The target is a bacterial thymidylate synthase.

Target sequence: MQITHLLEYTSRTQLRQWLAENHQTAKECWVTVNRSKQPRTDCIPYVEAVEEALCFGWIDSTVKRLPDGRCAQRLSPRRKSSHWTDLNLQRCRSLAERGLMTEAGWQAMPE

Starting nanobody, numbered sequentially along the chain: QVQLVESGGGLVQAGGSLRLSCVVSGSFSKKYEMGWYRQAPGKQRELVAAIGPFDLTTYVDSVKGRFTISKDNAKKTVYLQMNSLKPEDTADYFCNLRSLVNRDLDVWGQGTQVTVSS

Folding the sequences together gives this model.
Amino acid sequence: MQITHLLEYTSRTQLRQWLAENHQTAKECWVTVNRSKQPRTDCIPYVEAVEEALCFGWIDSTVKRLPDGRCAQRLSPRRKSSHWTDLNLQRCRSLAERGLMTEAGWQAMPE
Amino acid sequence: QVQLVESGGGLVQAGGSLRLSCVVSGSFSKKYEMGWYRQAPGKQRELVAAIGPFDLTTYVDSVKGRFTISKDNAKKTVYLQMNSLKPEDTADYFCNLRSLVNRDLDVWGQGTQVTVSS
Repeated sequence: MQITHLLEYTSRTQLRQWLAENHQTAKECWVTVNRSKQPRTDCIPYVEAVEEALCFGWIDSTVKRLPDGRCAQRLSPRRKSSHWTDLNLQRCRSLAERGLMTEAGWQAMPE
Repeated sequence: QVQLVESGGGLVQAGGSLRLSCVVSGSFSKKYEMGWYRQAPGKQRELVAAIGPFDLTTYVDSVKGRFTISKDNAKKTVYLQMNSLKPEDTADYFCNLRSLVNRDLDVWGQGTQVTVSS
């Protein structure tokens, strides 16, 4: 699987803006994330990228390690039949309480 | 077609209690927020309390600790328990249902009057 649209963002706000503009028309994106416990300022913490994806009805999947220690994280729209983990349901509850969920995120939630 | 019917308003002495009910009829997604709003003569309608998914609730500061919003999904009913009522709570109380997934679905009831006397 080739990385075709690598978003080299440093804050979740940048990813949120991209998703707001593209979540209905794009089939995927790849975003640079930090999956390690060592802090980085040149990419987004992995959990923050997952949270933004959930806000727009998207989900994380494949990951590739980059030579510089960052990861390229694939994000894509959830399929209607996709499995919901307890962790991601709890994330959605927290996002809803914080006022971050969008209409698209609500549409993707289970009934 | 979604319809909302409020009940439970009336005249009550200050310090008293009332329980408002809002019954929902019709078919729609469970992804909605319901709320109670109030409007006193000459004032704008204001949110009093709301309840949404995950049973997350919101209250205006002036009613916190006195009012409780709740719902019964089996009866399609939302309640507002109003305790320690004050004359300034006097208003028409309106139930609202707003879809989180269909912005065109924003429905109001006809209102129920609450009057709190000294």

Every structure here is computed, and the effect of each mutation is inferred from those predictions rather than measured.

## Mutant 1: K30I and F54Y

In the binder's CDR1, Lys30 makes a backbone hydrogen bond to the target's Glu111. In CDR2, Phe54 lies against the target's Cys92, Arg93, Ala96 and Trp106. Should K30I and F54Y go into the next round?

Prediction: No; together they seem to undermine binding. Ile30 merely rests against Glu111. Tyr54 gains a backbone hydrogen bond with Arg93 and keeps Ala96 and Trp106, but loses Cys92. The added hydroxyl may suit this largely nonpolar patch poorly, though either mutation could be responsible. The starting design remains the parent, the best so far.

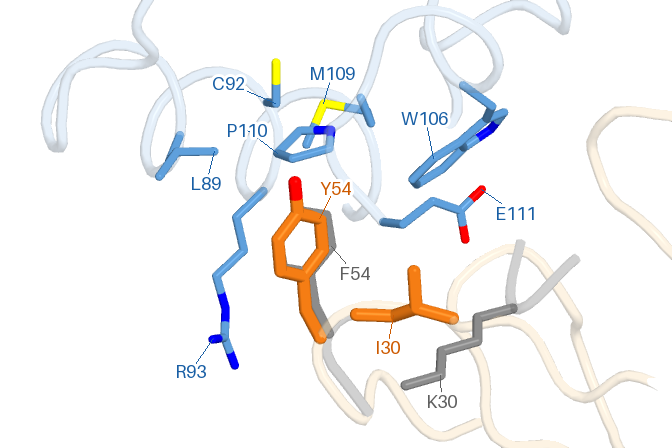
F54Y and K30I near the target's Cys92, Arg93, Trp106 and Glu111, with old side chains gray, new ones orange and target residues blue. Throughout, dashed lines are the polar contacts of just the one model drawn; the discussion ignores those that don't recur across predictions.

## Mutant 2: L56F and R103K

The binder's Leu56, in CDR2, touches the target's Ala96 and Glu97, while Arg103, in CDR3, forms a salt bridge with the target's Glu103. Is the binder improved by L56F and R103K?

Prediction: It appears not; modelled binding worsens. No reliable pose emerges, so the new contacts are unknown. Phenylalanine may be too bulky, or the shorter lysine may reach the glutamate less well.

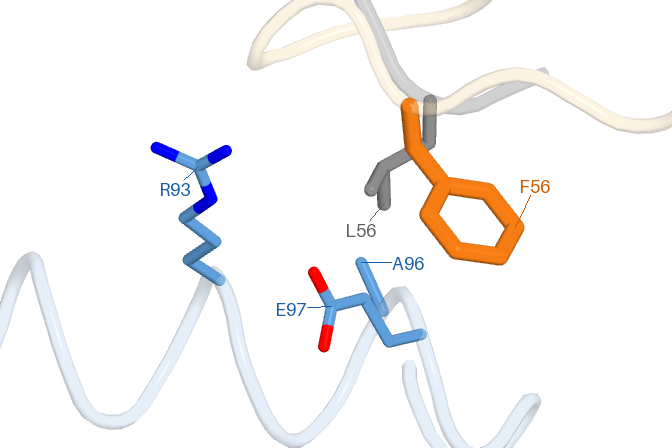
L56F beside the target's Arg93, Ala96 and Glu97.

## Mutant 3: F54Y and V101T

Phe54 sits on the target's patch around Cys92 and Trp106. Val101, in CDR3, touches the target's Trp106 and Gln107, with a backbone hydrogen bond to the latter. Would F54Y with V101T bind more weakly than the parent, or more strongly?

Prediction: Much more weakly, most likely. The binder cannot be placed with confidence. Both mutations bring a hydroxyl into a nonpolar contact, and burying such groups without good partners could be costly.

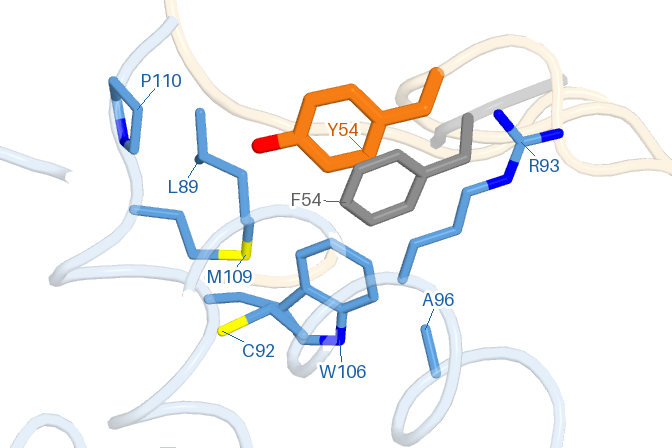
F54Y among the target's Cys92, Arg93, Ala96 and Trp106.

## Mutant 4: L56I

Leu56 rests on the target's Ala96 and Glu97. If we introduce its isomer through L56I, should we expect an improvement?

Prediction: No, expect no meaningful change. Ile56 touches the same residues, suggesting that either branching pattern fits. Elsewhere, the backbone hydrogen bond from Lys30 to the target's Glu111 disappears at no apparent cost. We keep the parent.

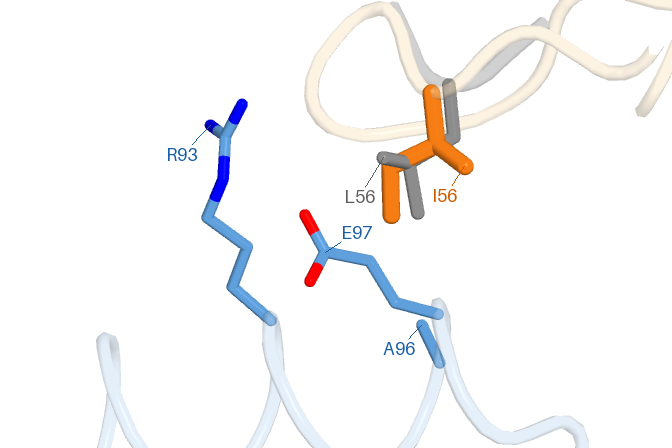
L56I with the target's Arg93, Ala96 and Glu97.

## Mutant 5: G52Q

Gly52, in CDR2, has no side chain and no consistent contact with the target. Should G52Q be carried forward?

Prediction: Yes; it seems to boost binding. Gln52 hydrogen-bonds to the backbone of the target's Ala96, and Leu56 now also reaches the target's Arg93, although Lys30 loses its backbone bond to Glu111. The long polar side chain may bridge a gap or help settle CDR2 against the helix. This mutant becomes the parent.

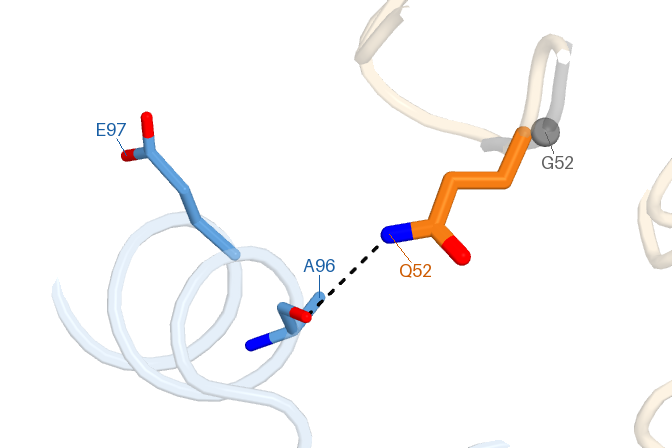
G52Q near the target's Ala96 and Glu97.

## Mutant 6: F54Y

In this parent, Phe54 contacts the target's Met109 as well as Cys92, Arg93, Ala96 and Trp106. Is the binder improved by F54Y alone?

Prediction: It appears not; modelled binding worsens sharply, and no dependable pose is found. Here the hydroxyl is the only difference. The site probably prefers an unadorned ring, which fits the declines of both earlier tyrosine mutants.

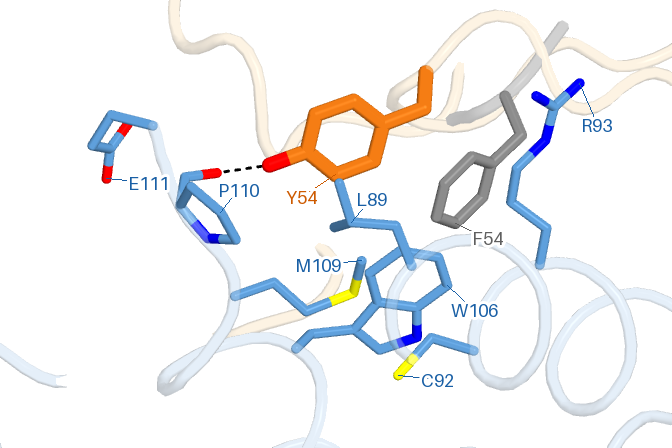
F54Y with the target's Cys92, Arg93, Trp106 and Met109.

## Mutant 7: K30R, K31Q and F54Q

Lys30 only grazes the target's Glu111. Its CDR1 neighbour Lys31 hydrogen-bonds to the backbone of the target's Trp106, Gln107 and Met109, lies along Trp106, Met109 and Glu111, and forms a salt bridge with Glu111. Phe54 covers its usual patch. Would K30R, K31Q and F54Q together weaken binding or strengthen it?

Prediction: Weaken it greatly, most likely. The model settles on no trustworthy arrangement. Losing the charge at 31 and the ring at 54 are both plausible causes, but we cannot separate them.

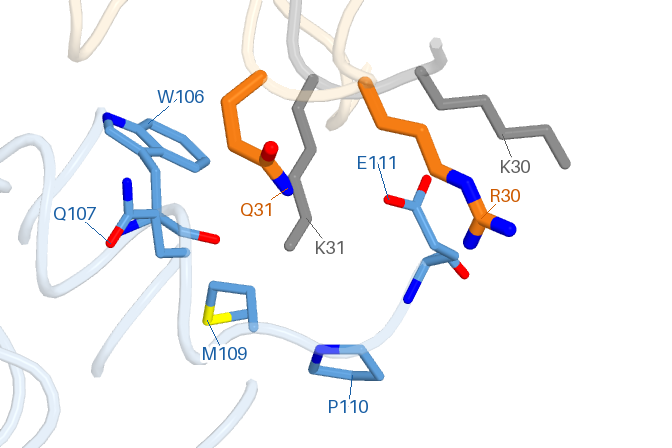
K31Q and K30R overlaid on the parent's pose, near the target's Trp106, Gln107, Met109 and Glu111.

## Mutant 8: L56I and V101I

Leu56 touches the target's Arg93, Ala96 and Glu97, and Val101 touches its Trp106 and Gln107. If we introduce L56I and V101I, should the binder improve?

Prediction: No, expect about the same binding. Ile56 keeps Ala96 and Glu97 but lets go of Arg93, while Ile101 retains the valine's partners. Both sites seem to tolerate a modest change of aliphatic shape. The parent stays.

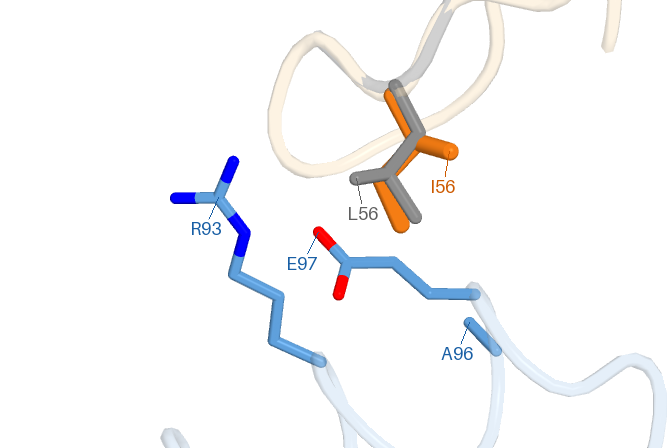
L56I against the target's Arg93, Ala96 and Glu97.

## Mutant 9: K30S

Lys30 makes only glancing contact with the target's Glu111. Should K30S go into the next round?

Prediction: It is optional; binding seems unaffected. Ser30 brushes the target's Pro110 and Glu111. The Gln52 hydrogen bond to the target's Ala96 and the Arg103 salt bridge to its Glu103 both drop out, which hints that neither is essential. The serine is not adopted.

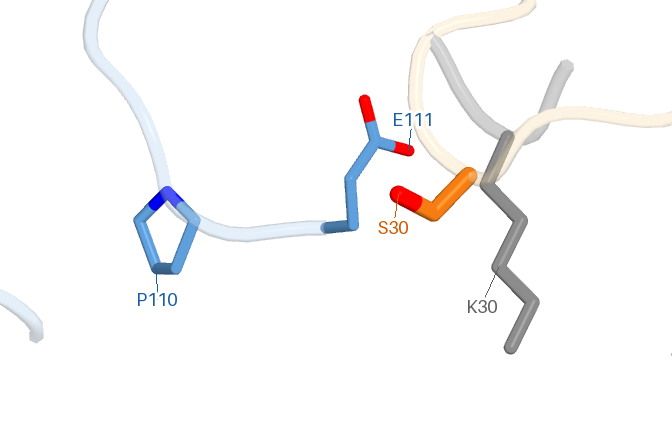
K30S near the target's Pro110 and Glu111.

## Mutant 10: K30S and L56I

Lys30 again skims the target's Glu111, and Leu56 lies on its Arg93, Ala96 and Glu97. Is the binder improved by combining K30S and L56I?

Prediction: It appears not; modelled binding hardly changes. Ser30 hydrogen-bonds to Glu111, and Ile56 touches Ala96 and Glu97 without Arg93. A bond to the target's terminal residue may be worth little, since water competes well at exposed sites. We keep the parent.

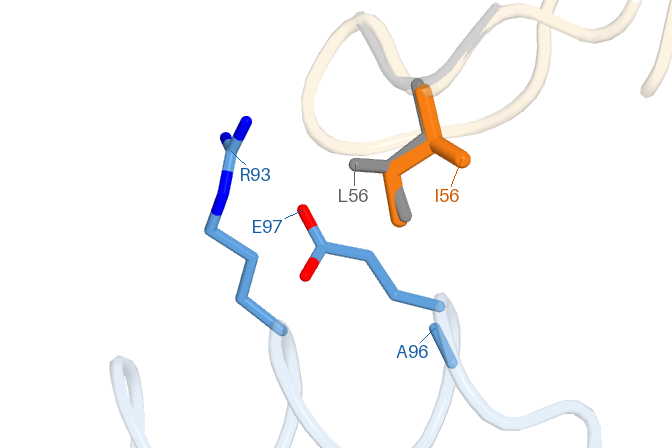
L56I alongside the target's Arg93, Ala96 and Glu97.

## Mutant 11: K31Q, Q52L and R103N

Lys31 engages the target's backbone at Trp106, Gln107 and Met109 and pairs with Glu111. Gln52 bonds to the backbone of the target's Ala96, and Arg103 pairs with its Glu103. Would K31Q, Q52L and R103N give a weaker binder or a stronger one?

Prediction: Weaker, most likely. Gln31 still touches Trp106, but trades the lysine's polar contacts for a hydrogen bond to the backbone of the target's Pro110. Leu52 finds no lasting partner, Asn103 scarcely reaches Glu103, and Lys30 settles against Glu111. Lysine's positive charge probably suits the carbonyls at the end of the target's helix better than a neutral amide does, although all three mutations remove polar contacts.

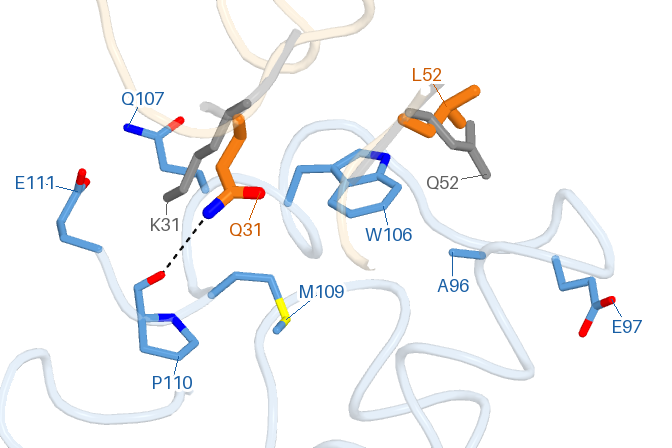
K31Q and Q52L with the target's Ala96, Trp106, Gln107, Met109 and Pro110.

## Mutant 12: F54L and L100P

Phe54 spans the target's Cys92, Arg93, Ala96, Trp106 and Met109. Leu100, in CDR3, also leans on Trp106. If we introduce F54L and L100P, should we expect an improvement?

Prediction: No, expect a steep decline. There is no credible pose to inspect. Leucine may cover too little of the ring's patch, and proline may distort CDR3; either could disturb the packing around Trp106.

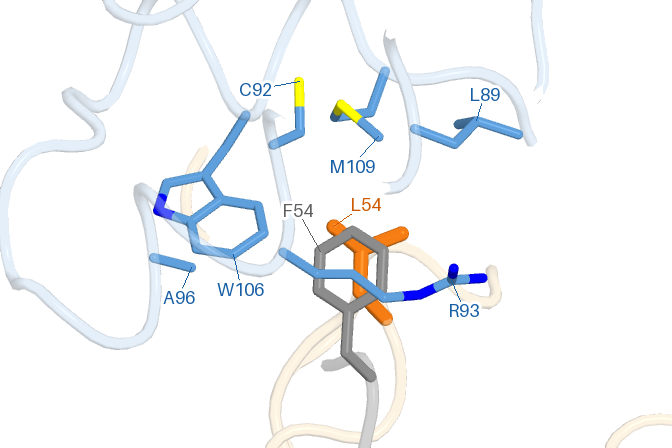
F54L among the target's Cys92, Arg93, Ala96, Trp106 and Met109.

## Mutant 13: P53W

Pro53, in CDR2, sits against the target's Trp106. Should P53W be carried forward?

Prediction: No; it seems to undermine binding severely. Trp53 touches the target's Trp106 and Met109 and hydrogen-bonds to the backbone of Pro110, while Lys30 gains contact with Glu111 and Gln52 with Trp106. But Lys31 loses its packing on Met109, Gln52 its bond to Ala96, and Phe54 its contact with Cys92. The large indole probably displaces its neighbours, and the loop may miss proline's rigidity. New contacts need not mean a better fit.

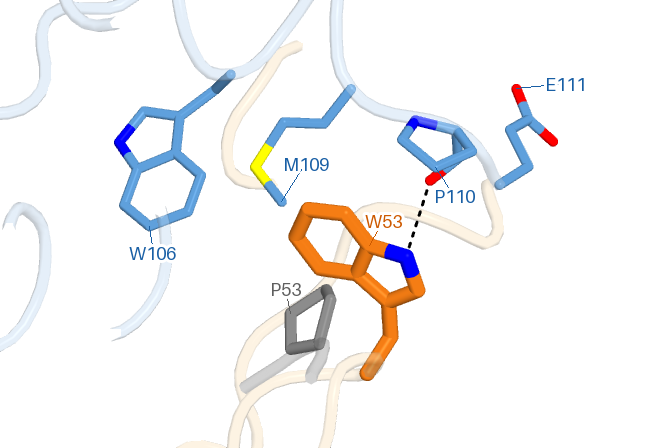
P53W near the target's Trp106, Met109 and Pro110, with the parent overlaid on the mutant's pose.

## Mutant 14: M34A, V101I and D104N

Neither Met34, in CDR1, nor Asp104, in CDR3, regularly touches the target. Val101 lies on the target's Trp106 and Gln107. Is the binder improved by M34A, V101I and D104N?

Prediction: It appears so. Ile101 keeps the same partners, and Ala34 and Asn104 make no steady contact, so the contacts do not explain the gain. V101I was neutral alongside L56I; changes in loop support or charge could matter here, but no single mutation can take the credit. All three enter the new parent.

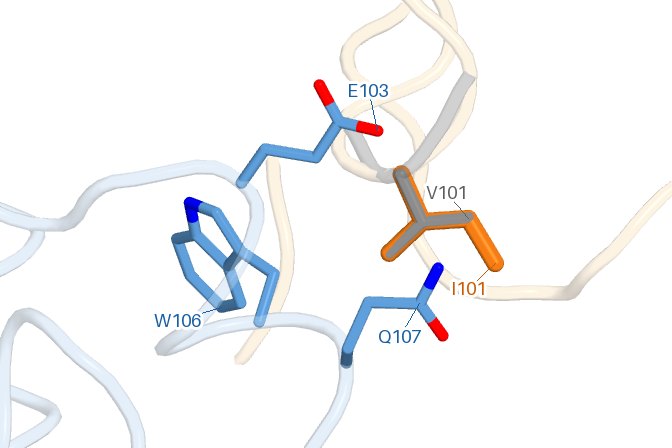
V101I beside the target's Glu103, Trp106 and Gln107.

## Mutant 15: K30S

In the updated parent, Lys30 still has only a fleeting contact with the target's Glu111. Would K30S now bind more weakly or more strongly?

Prediction: Probably neither; the two are roughly equal. Ser30 hydrogen-bonds to Glu111, again without evident benefit, so this position seems peripheral. Lys30 stays.

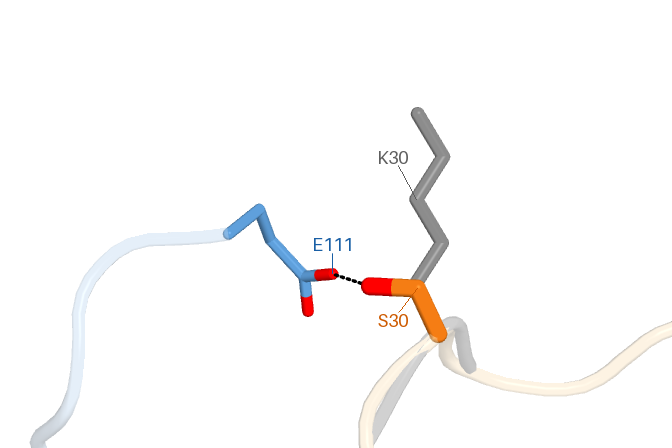
K30S next to the target's Glu111.

## Mutant 16: K30Y, L56N and R103K

Lys30 grazes the target's Glu111, Leu56 covers its Arg93, Ala96 and Glu97, and Arg103 now only just reaches its Glu103. If we introduce K30Y, L56N and R103K, should the binder improve?

Prediction: No, expect a large decline. Tyr30 has no stable contact, Asn56 keeps only Glu97, and Lys103 remains marginal. Gln52 loses its bond to the target's Ala96, and Phe54 slips off Cys92 and Ala96. A polar residue at 56 may loosen CDR2 from the helix, though the other mutations could contribute.

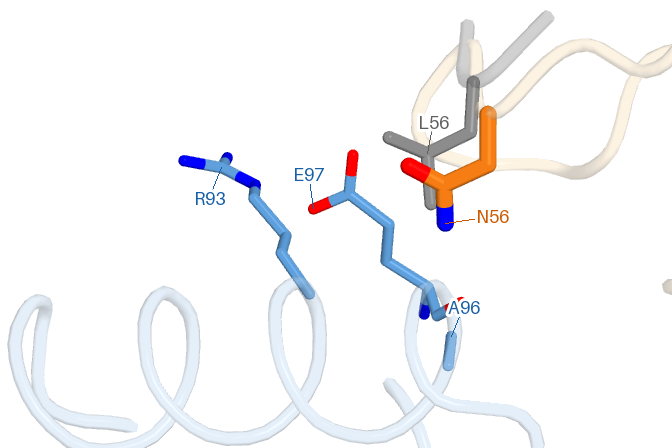
L56N near the target's Arg93, Ala96 and Glu97.

## Mutant 17: F54D and I101W

Phe54 occupies the patch between the target's Cys92, Arg93, Ala96, Trp106 and Met109, and Ile101 touches its Trp106 and Gln107. Should F54D and I101W go into the next round?

Prediction: No; they seem to undermine binding heavily, leaving no convincing pose. Aspartate puts a charge on a largely nonpolar surface, and tryptophan may crowd a site that accepts valine and isoleucine.

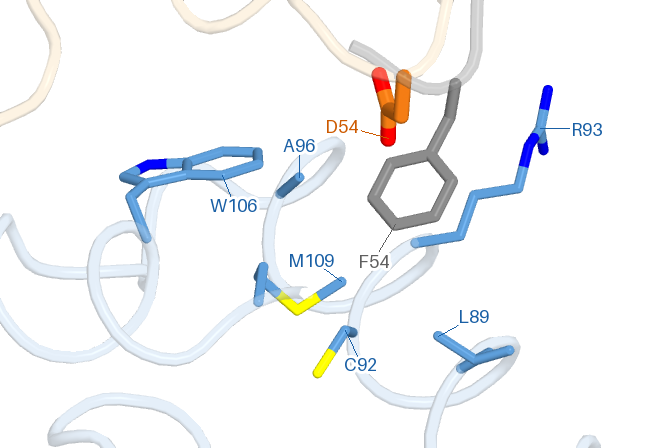
F54D overlaid on the parent's pose, among the target's Cys92, Arg93, Ala96, Trp106 and Met109.

## Mutant 18: F28V and T58K

Phe28, in CDR1, and Thr58, in CDR2, have no persistent contact with the target. Is the binder improved by F28V and T58K?

Prediction: It appears so. Val28 and Lys58 also stay clear of the target, so the contacts offer no explanation. An indirect effect on loop shape or charge is possible. Both mutations are kept.

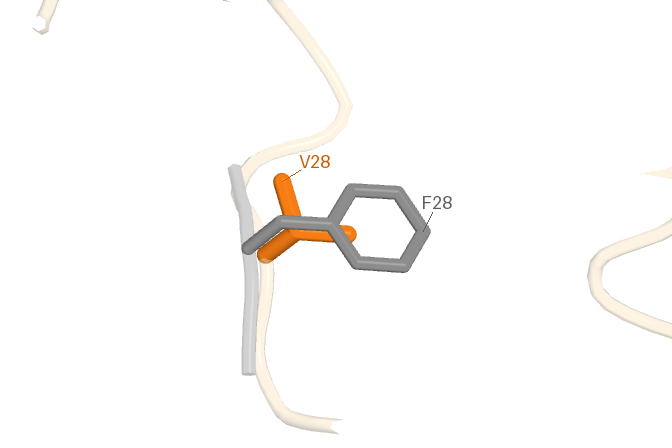
F28V, with no target residue close enough to be drawn.

## What the target wants

Mutant 18 is the best design overall, predicted to bind far better than the start. It carries F28V, M34A, G52Q, T58K, V101I and D104N, and its interface is modelled with confidence.

Final sequence: QVQLVESGGGLVQAGGSLRLSCVVSGSVSKKYEAGWYRQAPGKQRELVAAIQPFDLTKYVDSVKGRFTISKDNAKKTVYLQMNSLKPEDTADYFCNLRSLINRNLDVWGQGTQVTVSS

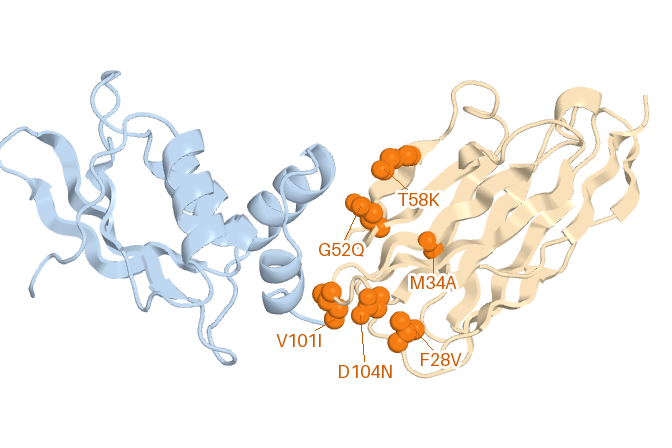
The whole final complex, with the target pale blue, the binder pale orange and side chains that differ from the start as orange spheres.

The predictions favor a nonpolar cluster around the target's Trp106, made of the binder's Pro53, Phe54, Leu100 and valine or isoleucine at 101. Phe54 also reaches the target's Cys92, Arg93, Ala96 and Met109, and every mutant replacing it fares worse. Leucine or isoleucine at 56 suits the neighbouring helix surface.

Around that cluster, they favor Lys31 against the target's backbone at Trp106, Gln107 and Met109. Ser29 bonds to the target's Glu111 and Arg103 pairs with its Glu103, though Ser29 is never varied and Arg103 never alone. Position 30 accepts lysine or serine. Glutamine is favored over glycine at 52, although its bond to Ala96 is not among the final design's contacts. The mutations at 28, 34, 58 and 104 belong to favored combinations, for reasons the contacts do not reveal.

The clearest predicted liabilities are tyrosine at 54 and tryptophan at 53. On evidence from combined mutations only, the predictions also caution against removing the charge at 31, proline at 100, and polar or bulky aromatic side chains at 56 and 101.